The target was 7-carboxy-7-deazaguanine synthase (QueE) from Hyperthermus butylicus.

Target sequence: MSRSARRKTSALNTVLRVVEVFASIQGEGPFTGTYSVFVRLAGCNLRCPFCDTRYAWSLEAGKPLGVEELVEEIARYEPSLVVITGGEPLLQRHPLNSLVEGLESLGLRVQLETNGILPAPARDEQLWRVYHVVSPKDVPVRVPGAKLHPSWVDYARATGRAWFKFLVANEQHVREVAEYVAKLGIPRSRVYIMPLTPEKLDMKELLELHSRIASLAVKWRLNFSPRLHLLVQLP

Starting minibinder sequence: SDEFKKRFEEVVRKMEELIRRYEETGDEKYLEEALRLAEEAVRLARESGDPDLISEALNLLAIVLFLLGRFEEADRVLEEAMKIWEEH

In silico complex, binder last:
């Protein structure tokens, strides 16, 4: 057996490239309002023009941290939820599975945020058991190369542990999302629409955008995701 | 164009299988083969002239480069994908 294969099976020997660890409120999706610790992993396989975390794009932005050390750091916050985000966390899939194992051994709830280009978890992965908020970037925002992997729909059906969150600016975007999710067989109960926020909105404009998108969510019978952390001025 | 798309999809499927085998075994030879397939996908996409296909192929190449630890190359490939899309 190769040395590489032994390292792959030892959870406590793996390293993650981490941009930041911090406590805040989950501001988006099905767990909005939850006291959370965020673990932002370095590296992303997209270069979205609207990304507000561009500093996490390069894996060089991350500091190497051992999984055991990271679990201990996270646990000291006593979070109600651990949110693993980035970049794209699934670029670091093997050590990420090790992190999830460590967090679950302490009874911590875990949510992953992903753009959904890499495949959904397999049944034998620790990631199989955590919650996922999948943010496809091919509709309506049409980021190049951002094709949602079809395994995410199958995973959501099999487990009930995935939701799909879409950035929208107007009703035409919502119509495109509705058509897209219907085509893929994603039930509306698993779909969130969220305001596509330009970089420089004042608070009044931000509230007006939230109100407009929330009204569209009601009209189209979709779930609404705020960007609550922006509204309450938290990280 | 249907022929290019079918060939492209076949290459992607083989690449995903190789990545899965790498994750199971730790054997970097699977990633080396995946890299060859990703480079073939880019070549095919460029021959097609389809900027969407080129961007998708470059994204796939970047994923394999990230897994190989070739981070600066992966970053450059993703920047190229965005520039091509912006020109179209």
């Amino acid at each position: 057996m190769s040395r590489s294969a032994r390292r792959k099976t030892s959870a406590l020997n793996t390293v993650l490239r981490v941009v930041e660890v911090f406590a805040s409120i989950q501001g988006e999706g099905p767990f909005t309002g939850t006291y959370s610790v965020f673990v932002r992993l370095a590296g992303c396989n997209l270069r979205c023009p609207f990304c507000d975390t561009r500093y996490a794009w390069s894996l060089e932005a991350g500091k190497p941290l051992g999984v055991e050390e990271l679990v201990e750091e996270i646990a000291r916050y006593e979070p109600s939820l651990v949110v693993i985000t980035g970049g794209e966390p699934l670029l670091q899939r093997h050590p990420l599975n090790s992190l999830v194992e460590g967090l679950e051994s302490l009874g911590l709830r875990v949510q992953l945020e992903t753009n959904g280009i890499l495949p959904a978890p397999a049944r034998d992965e620790q990631l199989w058991r955590v919650y996922h908020v999948v943010s496809p970037k091919d509709v309506p925002v049409r980021v190049p190369g951002a094709k949602l992997h079809p395994s995410w729909v199958d995973y959501a059906r099999a487990t009930g542990r995935a939701w799909f969150k879409f950035l929208v600016a107007n009703e035409q975007h919502v119509r495109e999302v509705a058509e897209y999710v219907a085509k893929l067989g994603i039930p509306r109960s698993r779909v969130y629409i969220m305001p596509l926020t330009p970089e420089k909105l004042d608070m009044k404009e931000l509230l007006e955008l939230h109100s407009r998108i929330a009204s569209l969510a009601v009209k189209w019978r979709l779930n609404f995701s705020p960007r609550l952390h922006l509204l309450v001025q938290l990280p | 164009s249907d022929e290019f798309k079918k060939r492209f999809e076949e290459v992607v499927r083989k690449m995903e299988e190789l990545i899965r085998r790498y994750e199971e075994t730790g054997d970097e030879k699977y990633l080396e083969e995946a890299l060859r397939l990703a480079e073939e996908a880019v070549r095919l996409a460029r021959e097609s002239g389809d900027p969407d296909l080129i961007s998708e192929a470059l994204n796939l190449l970047a994923i394999v480069l990230f897994l190989l630890g070739r981070f600066e190359e992966a970053d450059r490939v993703l920047e190229e994908a965005m520039k091509i899309w912006e020109e179209h």

All structures were computed models, and the effects on binding were predicted from them rather than measured.

## Candidate 1: D52E/L68Q/R70D

The combination D52E/L68Q/R70D was predicted to be neutral, and the starting design remained the template, the best design so far and the basis for further substitutions. Binder positions 52 and 68 lay in helix 3 and position 70 in the following loop. None touched the target consistently before or after, which probably explained why the changes in charge and polarity were tolerated.

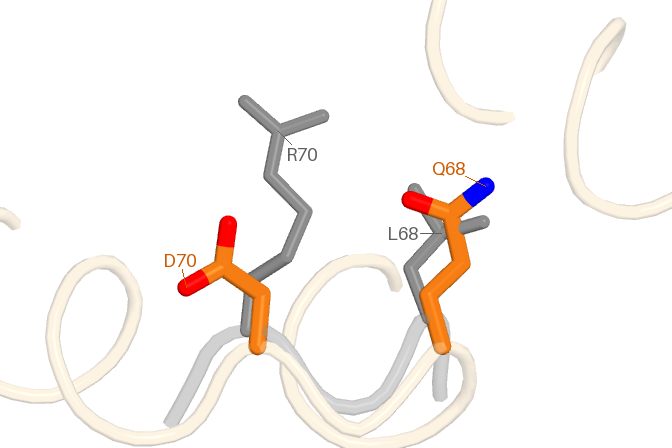
Close-up of L68Q/R70D, with old side chains in gray and new ones in orange; target residues, blue in other close-ups, are too distant to be drawn. Throughout, dashed lines are the polar contacts of just the one model drawn; the text follows the consensus of the predictions, so the two can differ.

## Candidate 2: D52E/F71L

With D52E/F71L, predicted affinity was essentially unchanged, and the template was kept. In binder helix 4, leucine rested against target Leu59 as Phe71 had, while Glu52 stayed out of contact. This hydrophobic contact apparently did not require an aromatic ring.

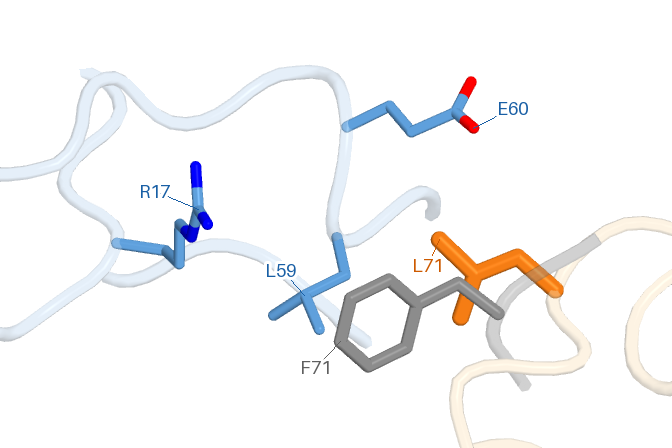
F71L beside target Arg17, Leu59 and Glu60.

## Candidate 3: D52E/S55D

D52E/S55D came out behind in the prediction and was discarded. Asp55 in binder helix 3 still lay against target Pro144, as the serine had. Elsewhere, binder Glu16 lost its hydrogen bond to target His149 and binder Met82 left target Pro144, although binder Trp85 reached target Pro49. Since D52E had appeared in two neutral candidates, S55D was the likelier cause, perhaps because a carboxylate is costly to desolvate against a nonpolar proline ring.

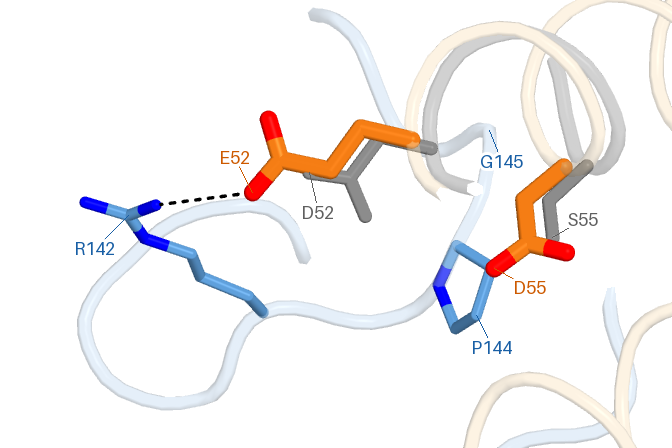
D52E/S55D with target Arg142, Pro144 and Gly145.

## Candidate 4: R13E/E16Y/D52E

Predicted binding was stronger with R13E/E16Y/D52E, which became the template. In binder helix 1, Glu16 had offered a hydrogen bond to target His149. Tyr16 instead bonded to the backbone of target Ile117 and lay against Pro119 and His149, a setting suited to a ring tipped with a hydroxyl. Binder Trp85 also gained contact with target Pro49. As positions 13 and 52 had no stable target partners, the tyrosine was the most plausible contributor, though it was not tested alone.

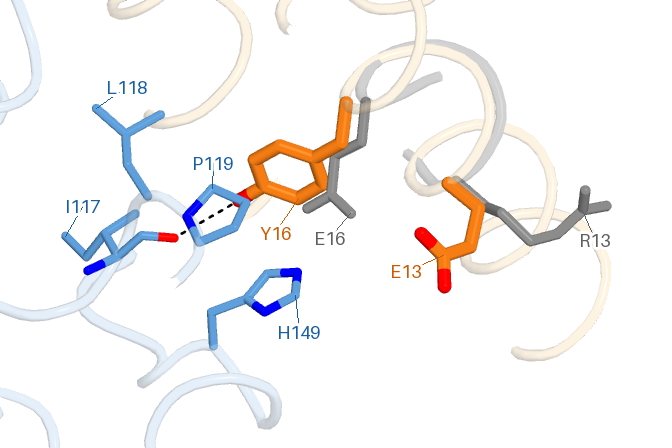
R13E/E16Y with target Ile117, Leu118, Pro119 and His149.

## Candidate 5: E13R/Y16L

E13R/Y16L was predicted to be deleterious and was not retained. Binder Leu16 kept none of the tyrosine's contacts, and position 13 remained unengaged. The binder shifted, its Asn59 exchanging a hydrogen bond to the target backbone at Asn45 for one at Pro144, and its Ile63 leaving target Leu118. Removing the tyrosine may have released an anchor that this template needed, although the charge reversal at position 13 could also have contributed.

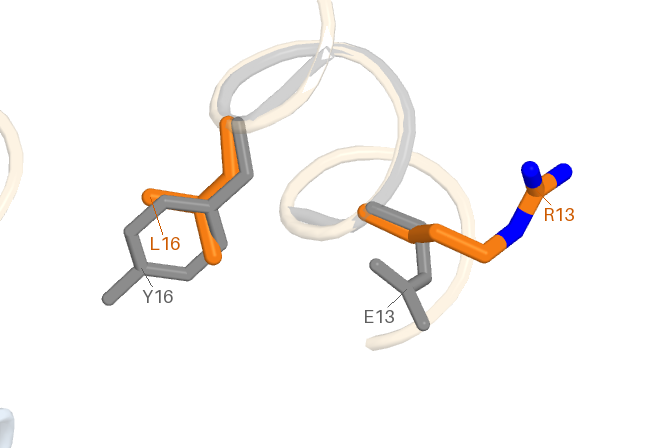
E13R/Y16L, with the old binder superimposed on the new pose and no target residue near enough to be drawn.

## Candidate 6: E13R/Y16E/M82L

For E13R/Y16E/M82L, predicted affinity was far lower, so the template stood. Binder Glu16 formed a salt bridge with target Lys147 in place of the tyrosine's contacts. In helix 4, Met82 had touched target Arg47 and Pro144, whereas Leu82 touched Arg47, Pro49 and Trp57. The binder again moved, its Asn59 switching from the backbone of target Asn45 to that of Pro144, and its Glu23 parting from target Arg93. The new salt bridge seemingly could not compensate for this displacement.

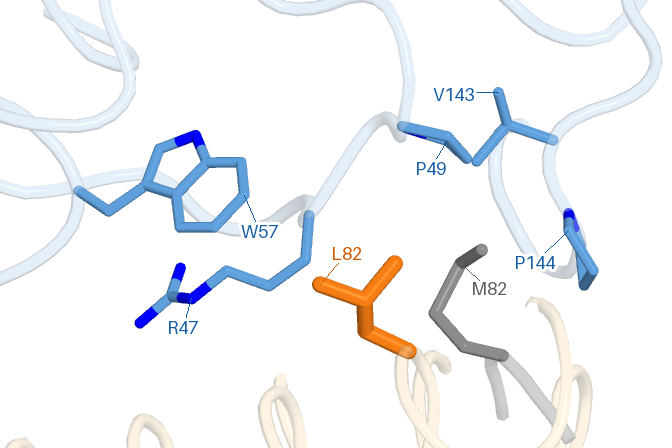
M82L among target Arg47, Pro49, Trp57, Val143 and Pro144.

## Candidate 7: E13R/Y16E/W85F

The predicted effect of E13R/Y16E/W85F was slightly negative, and the candidate was set aside. Binder Glu16 traded the tyrosine's contacts for a hydrogen bond to target His149. In helix 4, Trp85 had covered target Pro49, Arg142, Val143 and Pro144 and bonded to the Arg142 backbone; phenylalanine, smaller and without a donor, kept only Pro144. Binder Met82 also lost target Arg47. Because the reversions alone might have accounted for so small a decline, the cost of W85F remained uncertain.

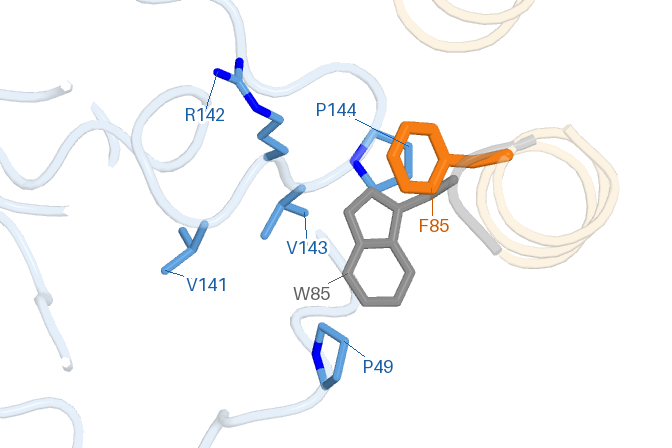
W85F with target Pro49 and the stretch from Val141 to Pro144.

## Candidate 8: E56Y/F71W/M82W

E56Y/F71W/M82W came out ahead in the prediction, and all three substitutions entered the template. Binder Tyr56, in helix 3, kept the glutamate's contact with target Lys147 and added Gly145. Binder Trp71 extended from target Leu59 to Arg17, while binder Trp82 kept target Arg47 but not Pro144. The binder's Asn59 also gained a further hydrogen bond to target Asn45. Broad aromatic faces pack well along lysine and arginine side chains, which may explain the gain, but no single substitution could be credited.

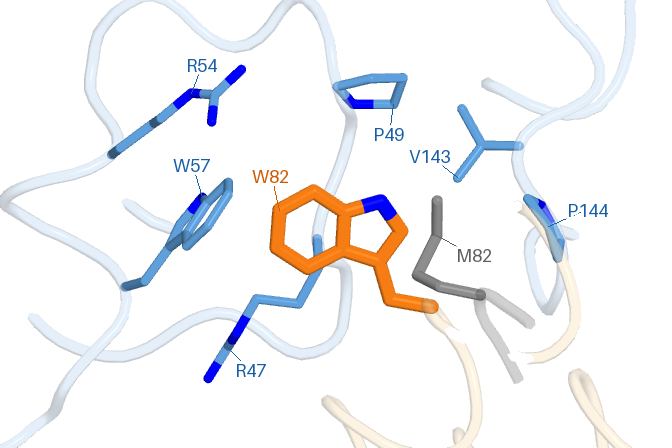
M82W with target Arg47, Pro49, Arg54, Trp57, Val143 and Pro144.

## Candidate 9: N59Y

The single substitution N59Y was predicted to be strongly deleterious and was rejected. Asn59, in binder helix 3, had hydrogen-bonded to both the backbone and the side chain of target Asn45 while fitting against Gly145. With tyrosine, the binder could not be placed reliably, so no new contacts could be described. The large ring probably could neither fit this site nor reproduce the amide's hydrogen bonds.

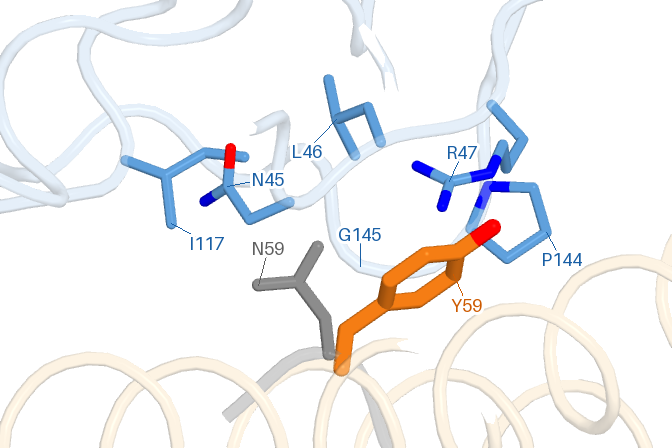
N59Y with target Asn45, Leu46, Arg47, Ile117, Pro144 and Gly145.

## Candidate 10: Y16L/L68K

Y16L/L68K left predicted binding about the same, and the template did not change. Binder Leu16 lost the bond to target Ile117 and only grazed Leu118, Pro119 and His149, while position 68 stayed out of contact. Other contacts rearranged: binder Tyr22 met target Leu12 and binder Glu24 made a backbone hydrogen bond with target His94, but target Arg93 lost its salt bridge to binder Glu23 and lay near the like-charged binder Arg20. Gains and losses may have cancelled, or the aromatic residues added since candidate 5 may have made Tyr16 dispensable.

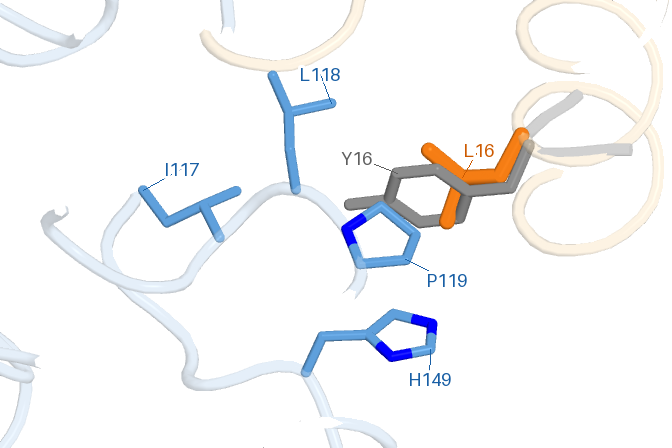
Y16L beside target Ile117, Leu118, Pro119 and His149.

## Candidate 11: A81S/W85Y

Predicted binding was weaker for A81S/W85Y, which was not carried forward. In binder helix 4, Ser81 lost the alanine's marginal contact with target Pro144, and Tyr85 still met that proline but lacked the tryptophan's bond to the target Arg142 backbone. The binder shifted, its Tyr16 losing the bond to target Ile117 and its Tyr56 leaving target Lys147, which paired with binder Glu9 instead. This end of helix 4 thus appeared to help position the binder, though the two substitutions were not separated.

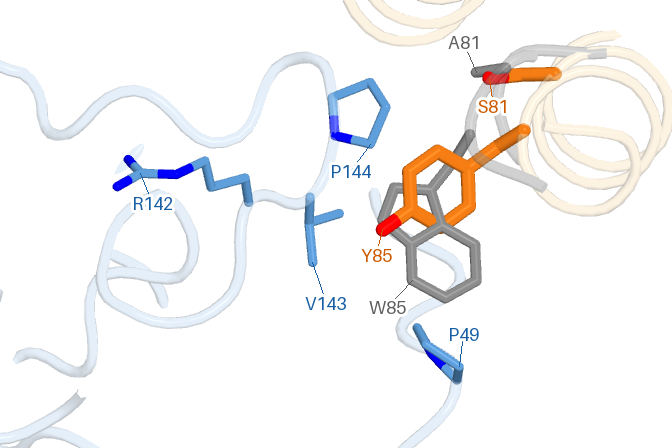
A81S/W85Y with target Pro49, Arg142, Val143 and Pro144.

## Candidate 12: Y16L/E24R

Y16L/E24R was predicted to be beneficial and became the template. Binder Leu16 again gave up the tyrosine's hydrogen bond and merely brushed target Leu118, Pro119 and His149. Further along helix 1, Glu24 had sat near the negatively charged target Asp124, whereas Arg24 brought the opposite charge into light contact with it. Since Y16L had given no gain in candidate 10, relief of this repulsion was the likelier explanation.

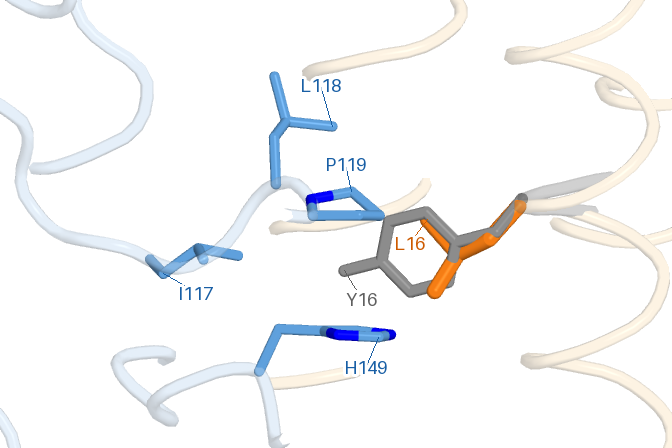
Y16L in this candidate, with target Ile117, Leu118, Pro119 and His149.

## Candidate 13: S55M

With S55M, predicted affinity was much lower, and the serine was retained. Binder Met55 still touched target Pro144, but the binder was displaced: its Asn59 moved from the backbone of target Asn45 to that of Pro144, its Tyr56 left target Lys147, and its Glu23 lost a backbone hydrogen bond with target His94. Together with candidate 3, this suggested that there was little room beside the proline for anything larger than serine.

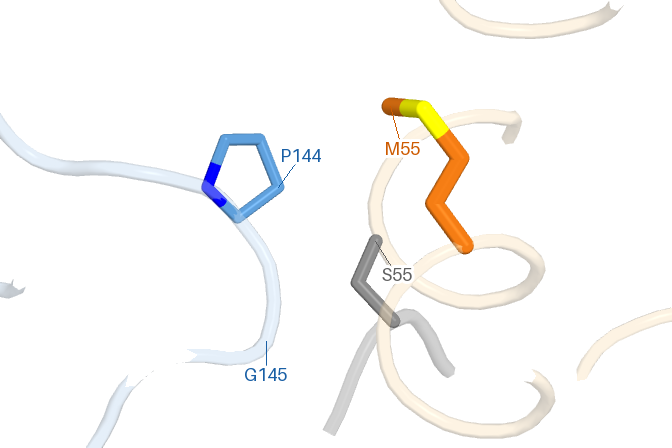
S55M beside target Pro144 and Gly145.

## Candidate 14: W71Y

W71Y came out slightly behind in the prediction and was not adopted. Binder Tyr71 kept target Leu59 and Glu60 but no longer reached Arg17, and binder Phe66 lost contact with target Leu59 and Leu91. The larger indole probably spanned this patch better, consistent with phenylalanine and leucine having reached only Leu59.

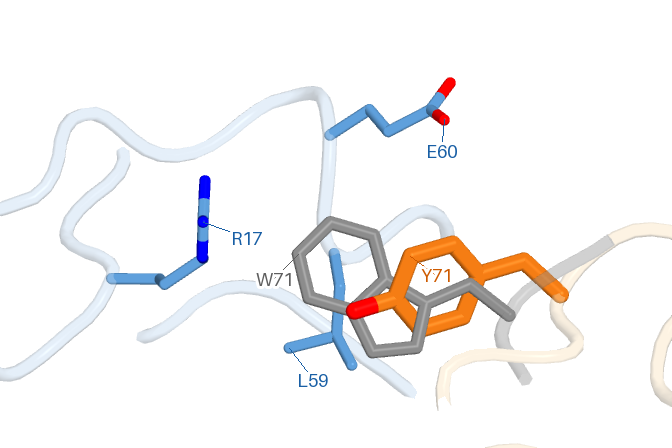
W71Y with target Arg17, Leu59 and Glu60.

## The final design and the target's preferences

Candidate 12 was the best design overall, with predicted binding far stronger than at the start and a confidently modelled interface. It carried R13E/E16L/E24R/D52E/E56Y/F71W/M82W relative to the starting design.

Final sequence: SDEFKKRFEEVVEKMLELIRRYERTGDEKYLEEALRLAEEAVRLARESGDPELISYALNLLAIVLFLLGRWEEADRVLEEAWKIWEEH

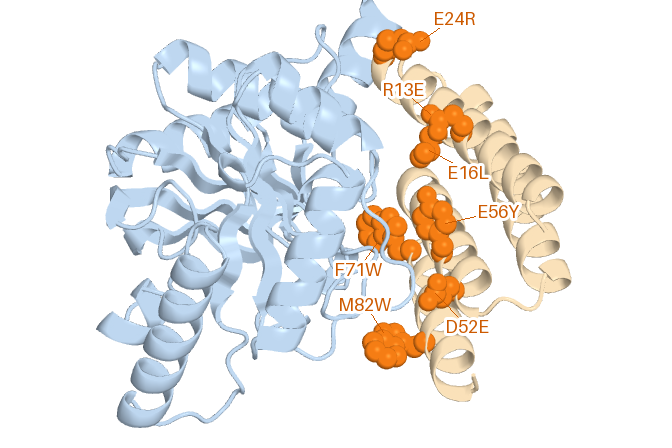
The final complex, with the target in pale blue, the binder in pale orange and side chains that differ from the start as orange spheres.

The predictions favored a compact center on binder helix 3, with asparagine at position 59 hydrogen-bonded to target Asn45 and a small serine at 55 against target Pro144. Around it, binder Ile63, Phe66 and Leu78 supplied hydrophobic packing, and binder Glu23 and Asp75 formed salt bridges with target Arg93 and Arg47, respectively, although these five positions were never varied.

Large aromatic residues were favored as a group around this center: binder Tyr56 against target Gly145 and Lys147, Trp71 across target Arg17, Leu59 and Glu60, Trp82 on target Arg47, and Trp85 on target Pro144. On helix 1, arginine appeared preferable to glutamate at position 24, near target Asp124, while tyrosine at 16 seemed useful early but was later replaceable by leucine. Positions 52, 68 and 70 showed little influence.

The predictions argued against bulk at binder positions 55 and 59, probably against negative charge at 24 and 55, and against pairing Ser81 with Tyr85. Every candidate that shifted the binder on the target had weaker predicted binding, most often with the loss of the hydrogen bond between binder Asn59 and the backbone of target Asn45.